The starting design was a 65-residue minibinder that sat against its target, enoyl-CoA hydratase, through its second and third helices and the loop between them.

Target sequence: MTDTTALPVRPASFDELTALIGKELGPTDWHDVTQERVNAFADATGDHQWIHIDPERAAASPLGGTIAHGLYSLSLGPALSSTLLRFDGFAHSLNYGYNKVRFPAPVPVGSRIRMRATVQSAEQVGGGIQVTMSQVVEREGSDKPVVVSESVARVVEAG

Starting design: MTLEELKDLIYNGELTMDHLSEEIIQEVKDYFKEDNDIDFGNYDLESEDGKELMVYLAKMYYMNQ

Predicted structure:
Amino acid sequence: MTDTTALPVRPASFDELTALIGKELGPTDWHDVTQERVNAFADATGDHQWIHIDPERAAASPLGGTIAHGLYSLSLGPALSSTLLRFDGFAHSLNYGYNKVRFPAPVPVGSRIRMRATVQSAEQVGGGIQVTMSQVVEREGSDKPVVVSESVARVVEAG
Amino acid sequence: MTLEELKDLIYNGELTMDHLSEEIIQEVKDYFKEDNDIDFGNYDLESEDGKELMVYLAKMYYMNQ
């Protein structure tokens, strides 16, 4: 009999978090990287470098077309990860940062990307639990990830 | 220049085209041609766009070595 875990998983205790350690979750559904979305990210962040927002100039370059900002792909992390794992069984959760972020390869506009994630650790700290998650964003048709990160969340068990 | 020296320049936001030897430039070109189908061909690396793109790709390459 093959066990299949429905996604998202919804741990609600320290023991449930530790039971997830080492178990890969995902992949998410594909996310379409469009010029409209990249332009919106550029407008929101002020990063209008031509490689991201100027299709003619980028097409005339070795890139052959525009690429998304590395931070565009990273910023999708909370939305993508929420389809894999949710902390809504806890009284409080804070997505507070990252221990590591790398951008190993560019993301051409027109690509599709998706995430896989694994709980790497859970440890009790002060009055809560610190959870680290390994996150890998992959691009359709490529063997090399476009984002590799370790996110950090802090959660508090429901009373 | 050592890999660690290149990484320090990248971390500090100081990497420029002048730090990239011809050997390093060729290594970056070869890597992205093979893995990402990015082909510099005869693209003018002395142009401002060429310098910016090469530095961008070099940062990506060396921070993931």

The binder's loop covered target Ser61, Pro62 and Leu63, and helix 2 met target Pro106 and Lys144. Helix 3 ran from target Trp50 and Arg57 to the target segment spanning Arg102 to Pro106. All structures and effects on binding were computed from predicted interfaces, and none was measured. Each design was made from, and compared with, the best design so far.

The first design carried Met60Tyr, replacing a helix 3 methionine that rested against target Pro104, Ala105 and Pro106. Scoring suggested far poorer binding. The tyrosine reached target Phe103 in place of Pro104, and binder Asn36 lost contact with target Pro106. A rigid ring probably fitted this surface less well than a flexible chain.

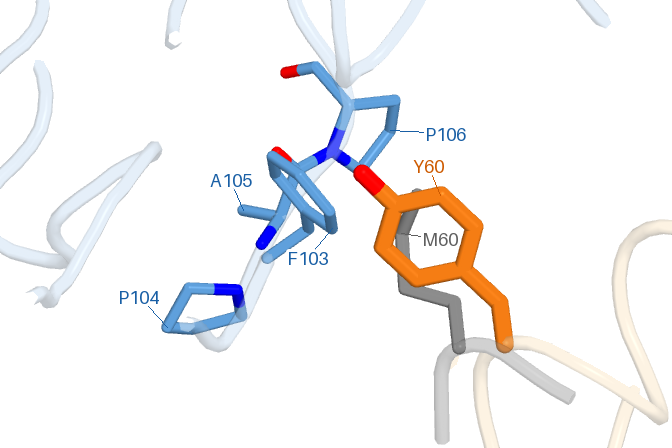
Met60Tyr beside target Phe103, Pro104, Ala105 and Pro106, with the old side chain gray, the new one orange and target residues blue. In every panel, a dashed line is a polar contact in that particular model; a bond that most other predictions lack is treated as absent in the text.

Phe40Leu changed a loop residue that lay against target Pro62. The swap was predicted to leave a weaker binder. Leucine still touched the proline, but an aromatic face stacks well on a proline ring, and a branched aliphatic chain may have been a poorer match.

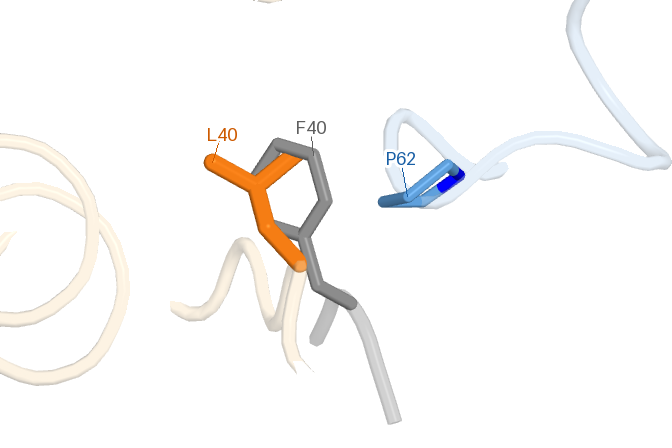
Phe40Leu beside target Pro62.

Next came Tyr11Glu, at a helix 1 position with no consistent target contact. It was predicted to help binding and was carried forward. The glutamate made no consistent contact either, so the contacts did not explain the gain.

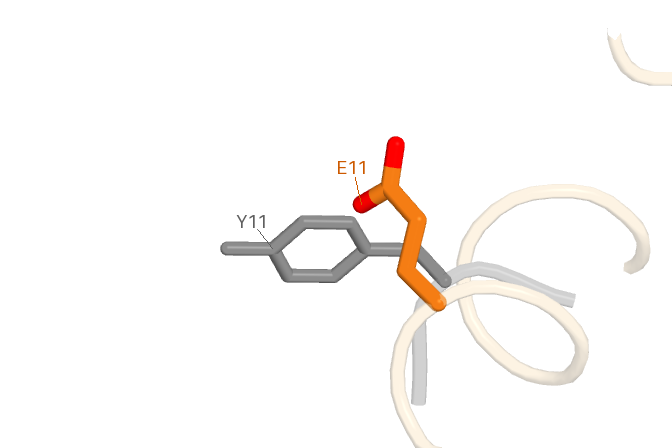
Tyr11Glu, with no target residue near enough to draw.

Tyr31Trp + Glu52Pro replaced a helix 2 tyrosine that leaned on and hydrogen-bonded to target Lys144, and a helix 3 glutamate hydrogen-bonded to target Trp50. Predicted affinity was greatly reduced. Both hydrogen bonds disappeared, binder Phe32 and Asn36 left target Pro106, and the hydrogen bond from binder Asn64 moved from the backbone of target Phe103 to that of Pro104. Proline may have distorted helix 3, although neither edit was tested alone.

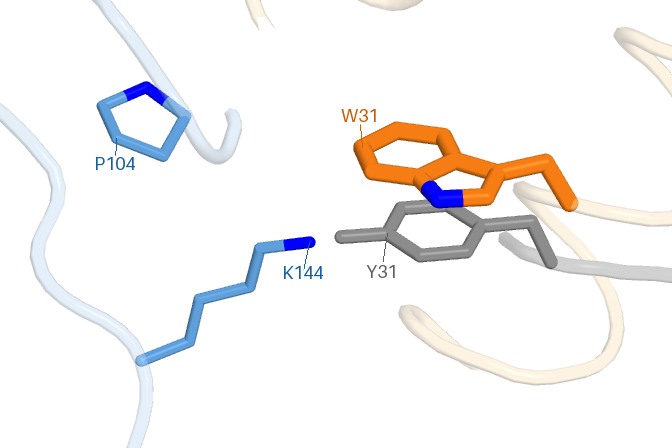
Tyr31Trp beside target Pro104 and Lys144.

Asp49Asn + Leu53Phe + Asn64Asp altered helix 3. Asp49 had touched target Trp50 and formed a salt bridge with target Arg57, Leu53 had covered target Pro62 and Leu63, and Asn64 had touched target Pro104 and hydrogen-bonded to the backbone of target Phe103. The combination was computed to be strongly unfavorable. The salt bridge became a hydrogen bond, Phe53 extended to target Trp50, and Asp64 lacked the backbone bond. The polar losses plausibly outweighed the added packing, but the effects could not be separated.

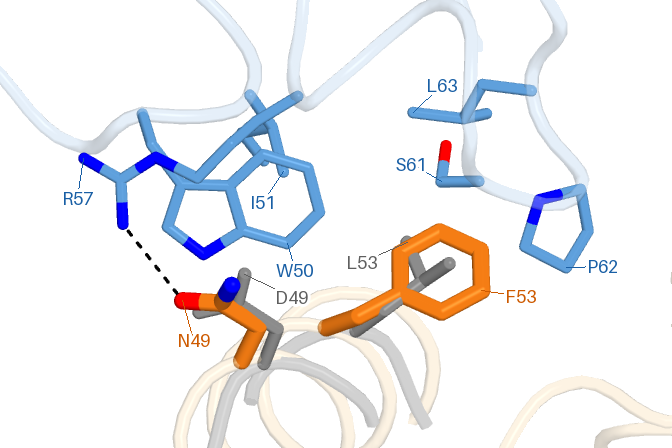
Leu53Phe and Asp49Asn among target Trp50, Ile51, Arg57, Ser61, Pro62 and Leu63.

Phe40Asn returned to the loop phenylalanine over target Pro62. Scoring pointed to much poorer binding. The prediction did not settle on a reliable binding arrangement, so new contacts could not be read. Together with the leucine result, this suggested a need for a hydrophobic, preferably aromatic, side chain.

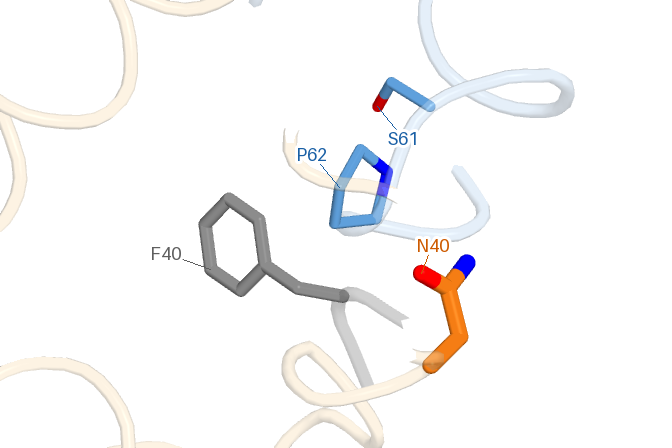
Phe40Asn beside target Ser61 and Pro62.

Asp35Glu + Asn36Asp changed neighbors in helix 2, the first salt-bridged to target Lys144 and the second resting on target Pro106. Swapping in the pair was predicted to give a stronger binder, and both edits were kept. Glu35 only grazed the lysine, while Asp36 took over the salt bridge and stayed against the proline, from which binder Phe32 drew back. Position 36 may have been the better place for a negative charge, though the edits were made together.

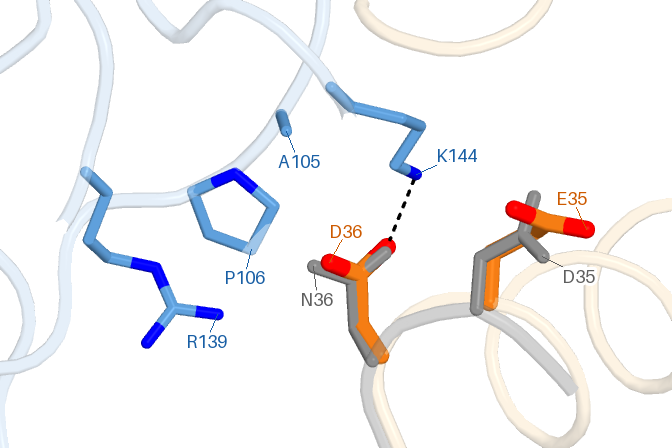
Asn36Asp and Asp35Glu near target Ala105, Pro106, Arg139 and Lys144.

Tyr43Arg + Glu52Asn replaced a loop tyrosine lying on target Ser61 and Pro62, and the glutamate bonded to target Trp50. The pair was expected to hurt binding. Neither new residue held a contact, although binder Asp44 now met target Pro62. Loss of the ring packing, the hydrogen bond or both could have been responsible.

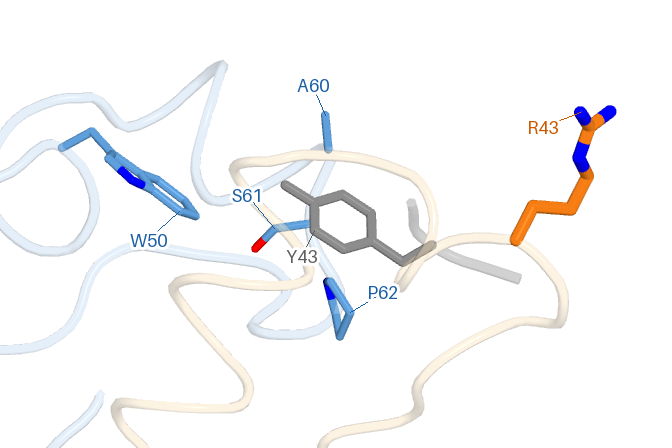
Tyr43Arg near target Trp50, Ala60, Ser61 and Pro62.

Asp37Gly + Met63Glu changed a loop aspartate with no lasting target contact and a helix 3 methionine that had a backbone hydrogen bond with target Arg102. Modelled affinity was essentially unchanged, and the pair was not kept. Gly37 remained out of contact and Glu63 preserved the bond, consistent with an interaction that depended little on the side chain.

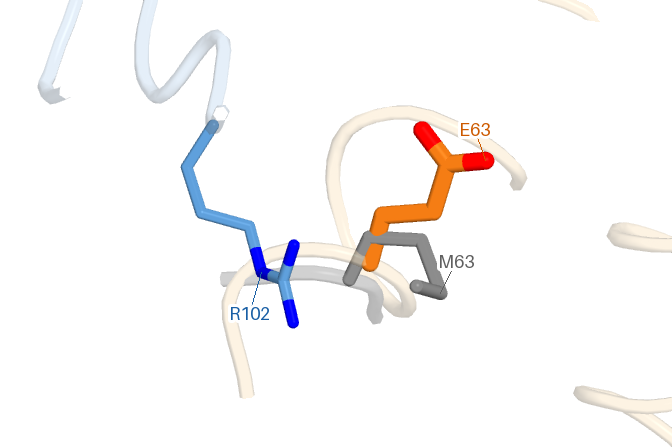
Met63Glu beside target Arg102.

Met63Gln put a neutral amide at the same position, next to target Arg102. It had no appreciable computed effect and was set aside. The backbone hydrogen bond again persisted, which probably explained the tolerance.

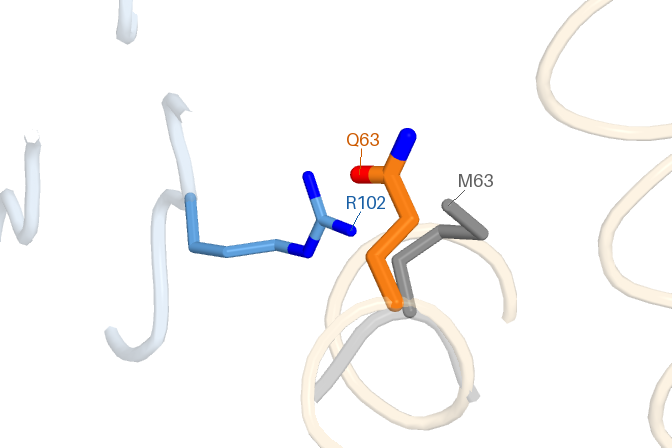
Met63Gln beside target Arg102.

Asp36Gly replaced the aspartate that touched target Pro106 and paired with target Lys144. Scoring suggested far poorer binding. Glycine held neither contact, and binder Tyr31 traded its hydrogen bond to the lysine for one to the backbone of target Pro104. New packing by binder Phe32 and Leu53 did not compensate. The Asp36 side chain thus appeared important, although glycine may also have loosened helix 2.

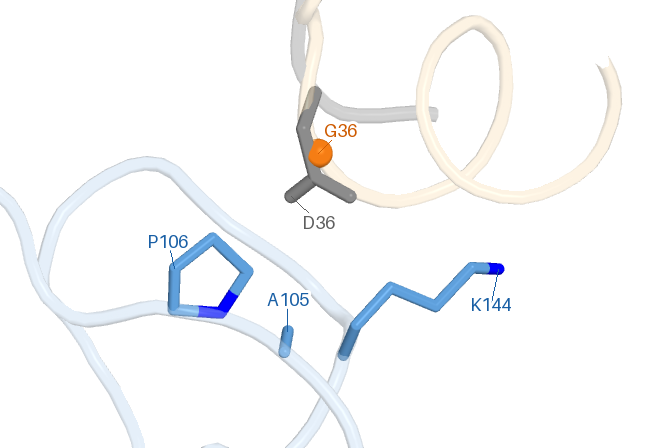
Asp36Gly beside target Ala105, Pro106 and Lys144.

Tyr31His + Asp37Gly changed the tyrosine hydrogen-bonded to target Lys144 and the noncontacting loop aspartate. The swap was predicted to leave an about equally good binder and was not adopted. Neither new residue engaged the target, but binder Glu35 gained a backbone hydrogen bond with the lysine. With acidic residues nearby, the tyrosine's bond seemed dispensable.

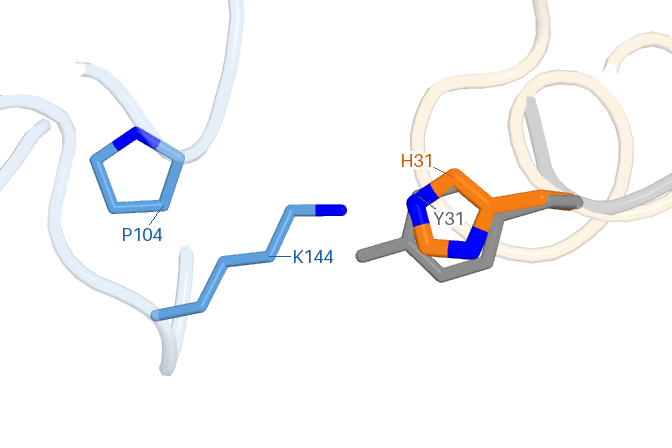
Tyr31His near target Pro104 and Lys144.

The next design was Glu35Trp + Glu52Leu + Leu53Val. Glu35 had brushed target Lys144, Glu52 had bonded to target Trp50, and Leu53 had rested on target Pro62 and Leu63. The set was predicted to hurt binding severely. Trp35 lay against target Ala105, Pro106 and Lys144, and both Leu52 and Val53 touched target Trp50, but the hydrogen bond was gone. Extra hydrophobic contact apparently could not replace the acidic groups, though no single edit could be blamed.

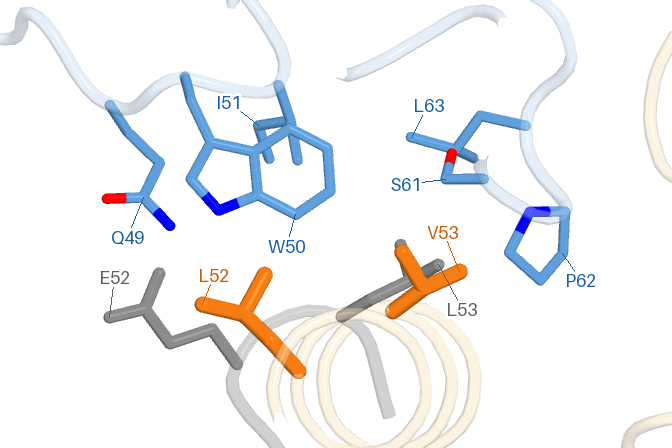
Leu53Val and Glu52Leu among target Gln49, Trp50, Ile51, Ser61, Pro62 and Leu63.

Met63Glu was then made alone, at the methionine backbone-bonded to target Arg102. Predicted affinity stayed about the same, so methionine remained. Glutamate kept the bond but formed no salt bridge, suggesting that an opposite charge nearby was not sufficient in itself.

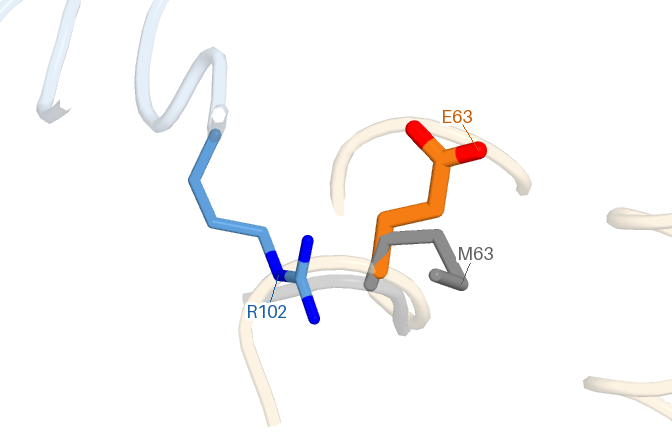
The single edit Met63Glu beside target Arg102.

Ile10Ala + Tyr31His + Met63Glu changed a helix 1 isoleucine with no regular target contact, the tyrosine bonded to target Lys144 and the methionine bonded to target Arg102. The combination was computed to be favorable and became the best design so far. Ala10 and His31 made no lasting contacts and Glu63 kept the backbone bond, while binder Glu11 gained a salt bridge with target Arg102. The other two edits had been about neutral in earlier designs, so the smaller Ala10 may have let its neighbor approach the arginine, but it was never tested alone.

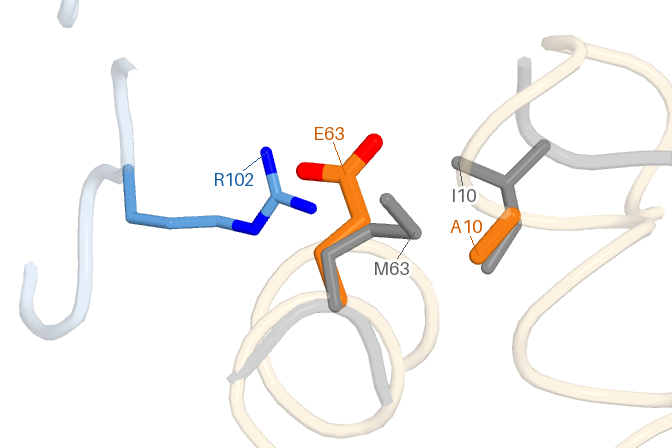
Met63Glu and Ile10Ala with target Arg102.

Phe32Leu + Glu63Asp replaced a helix 2 phenylalanine that skimmed target Pro106 and the glutamate backbone-bonded to target Arg102. Scoring suggested poorer binding. Leu32 had no stable contact and Asp63 retained the bond, but salt bridges from binder Glu11 to target Arg102 and from binder Glu35 to target Lys144 were lost. Either edit may have shifted how the helices sat.

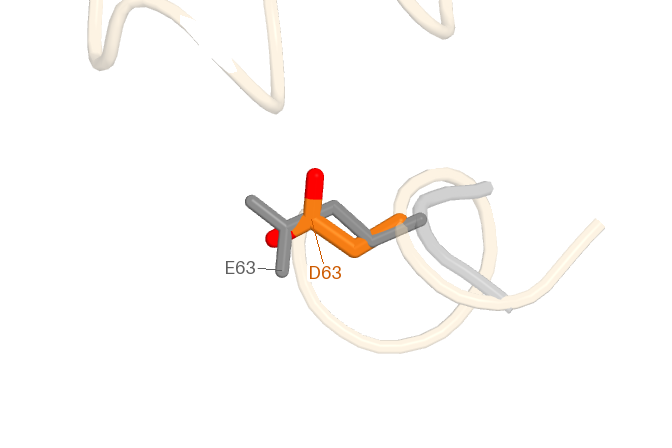
Glu63Asp, with no target residue near enough to draw.

The best design overall carried Ile10Ala + Tyr11Glu + Tyr31His + Asp35Glu + Asn36Asp + Met63Glu. It had a confidently modelled interface and was predicted to bind far better than the starting design.

Final design: MTLEELKDLAENGELTMDHLSEEIIQEVKDHFKEEDDIDFGNYDLESEDGKELMVYLAKMYYENQ

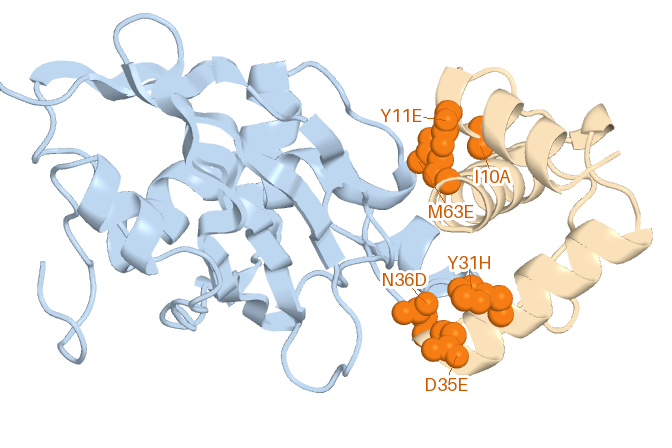
The final complex, with the target pale blue, the binder pale orange and side chains that differ from the start shown as orange spheres.

Overall, the predictions favored a hydrophobic center flanked by acidic residues that met the target's positive charges. Binder Glu35 and Asp36 paired with target Lys144, binder Glu11 with target Arg102, and binder Asp49 with target Arg57. Single edits gave the clearest support for an aromatic ring at binder position 40 over target Pro62, a flexible methionine at 60 against target Pro104 to Pro106, aspartate at 36 and glutamate at 11. Combined edits argued less directly for keeping the binder's Asp49, its packing residues Tyr43 and Leu53, and its hydrogen-bonding residues Glu52 and Asn64. Binder Ile38 and Tyr56 also supplied hydrophobic contact but were never varied, while position 63 accepted methionine, glutamine or glutamate. The predictions disfavored a smaller or polar side chain at 40, tyrosine at 60, glycine at 36, and combinations that put proline in helix 3 or traded hydrogen bonds and salt bridges for more hydrophobic contact.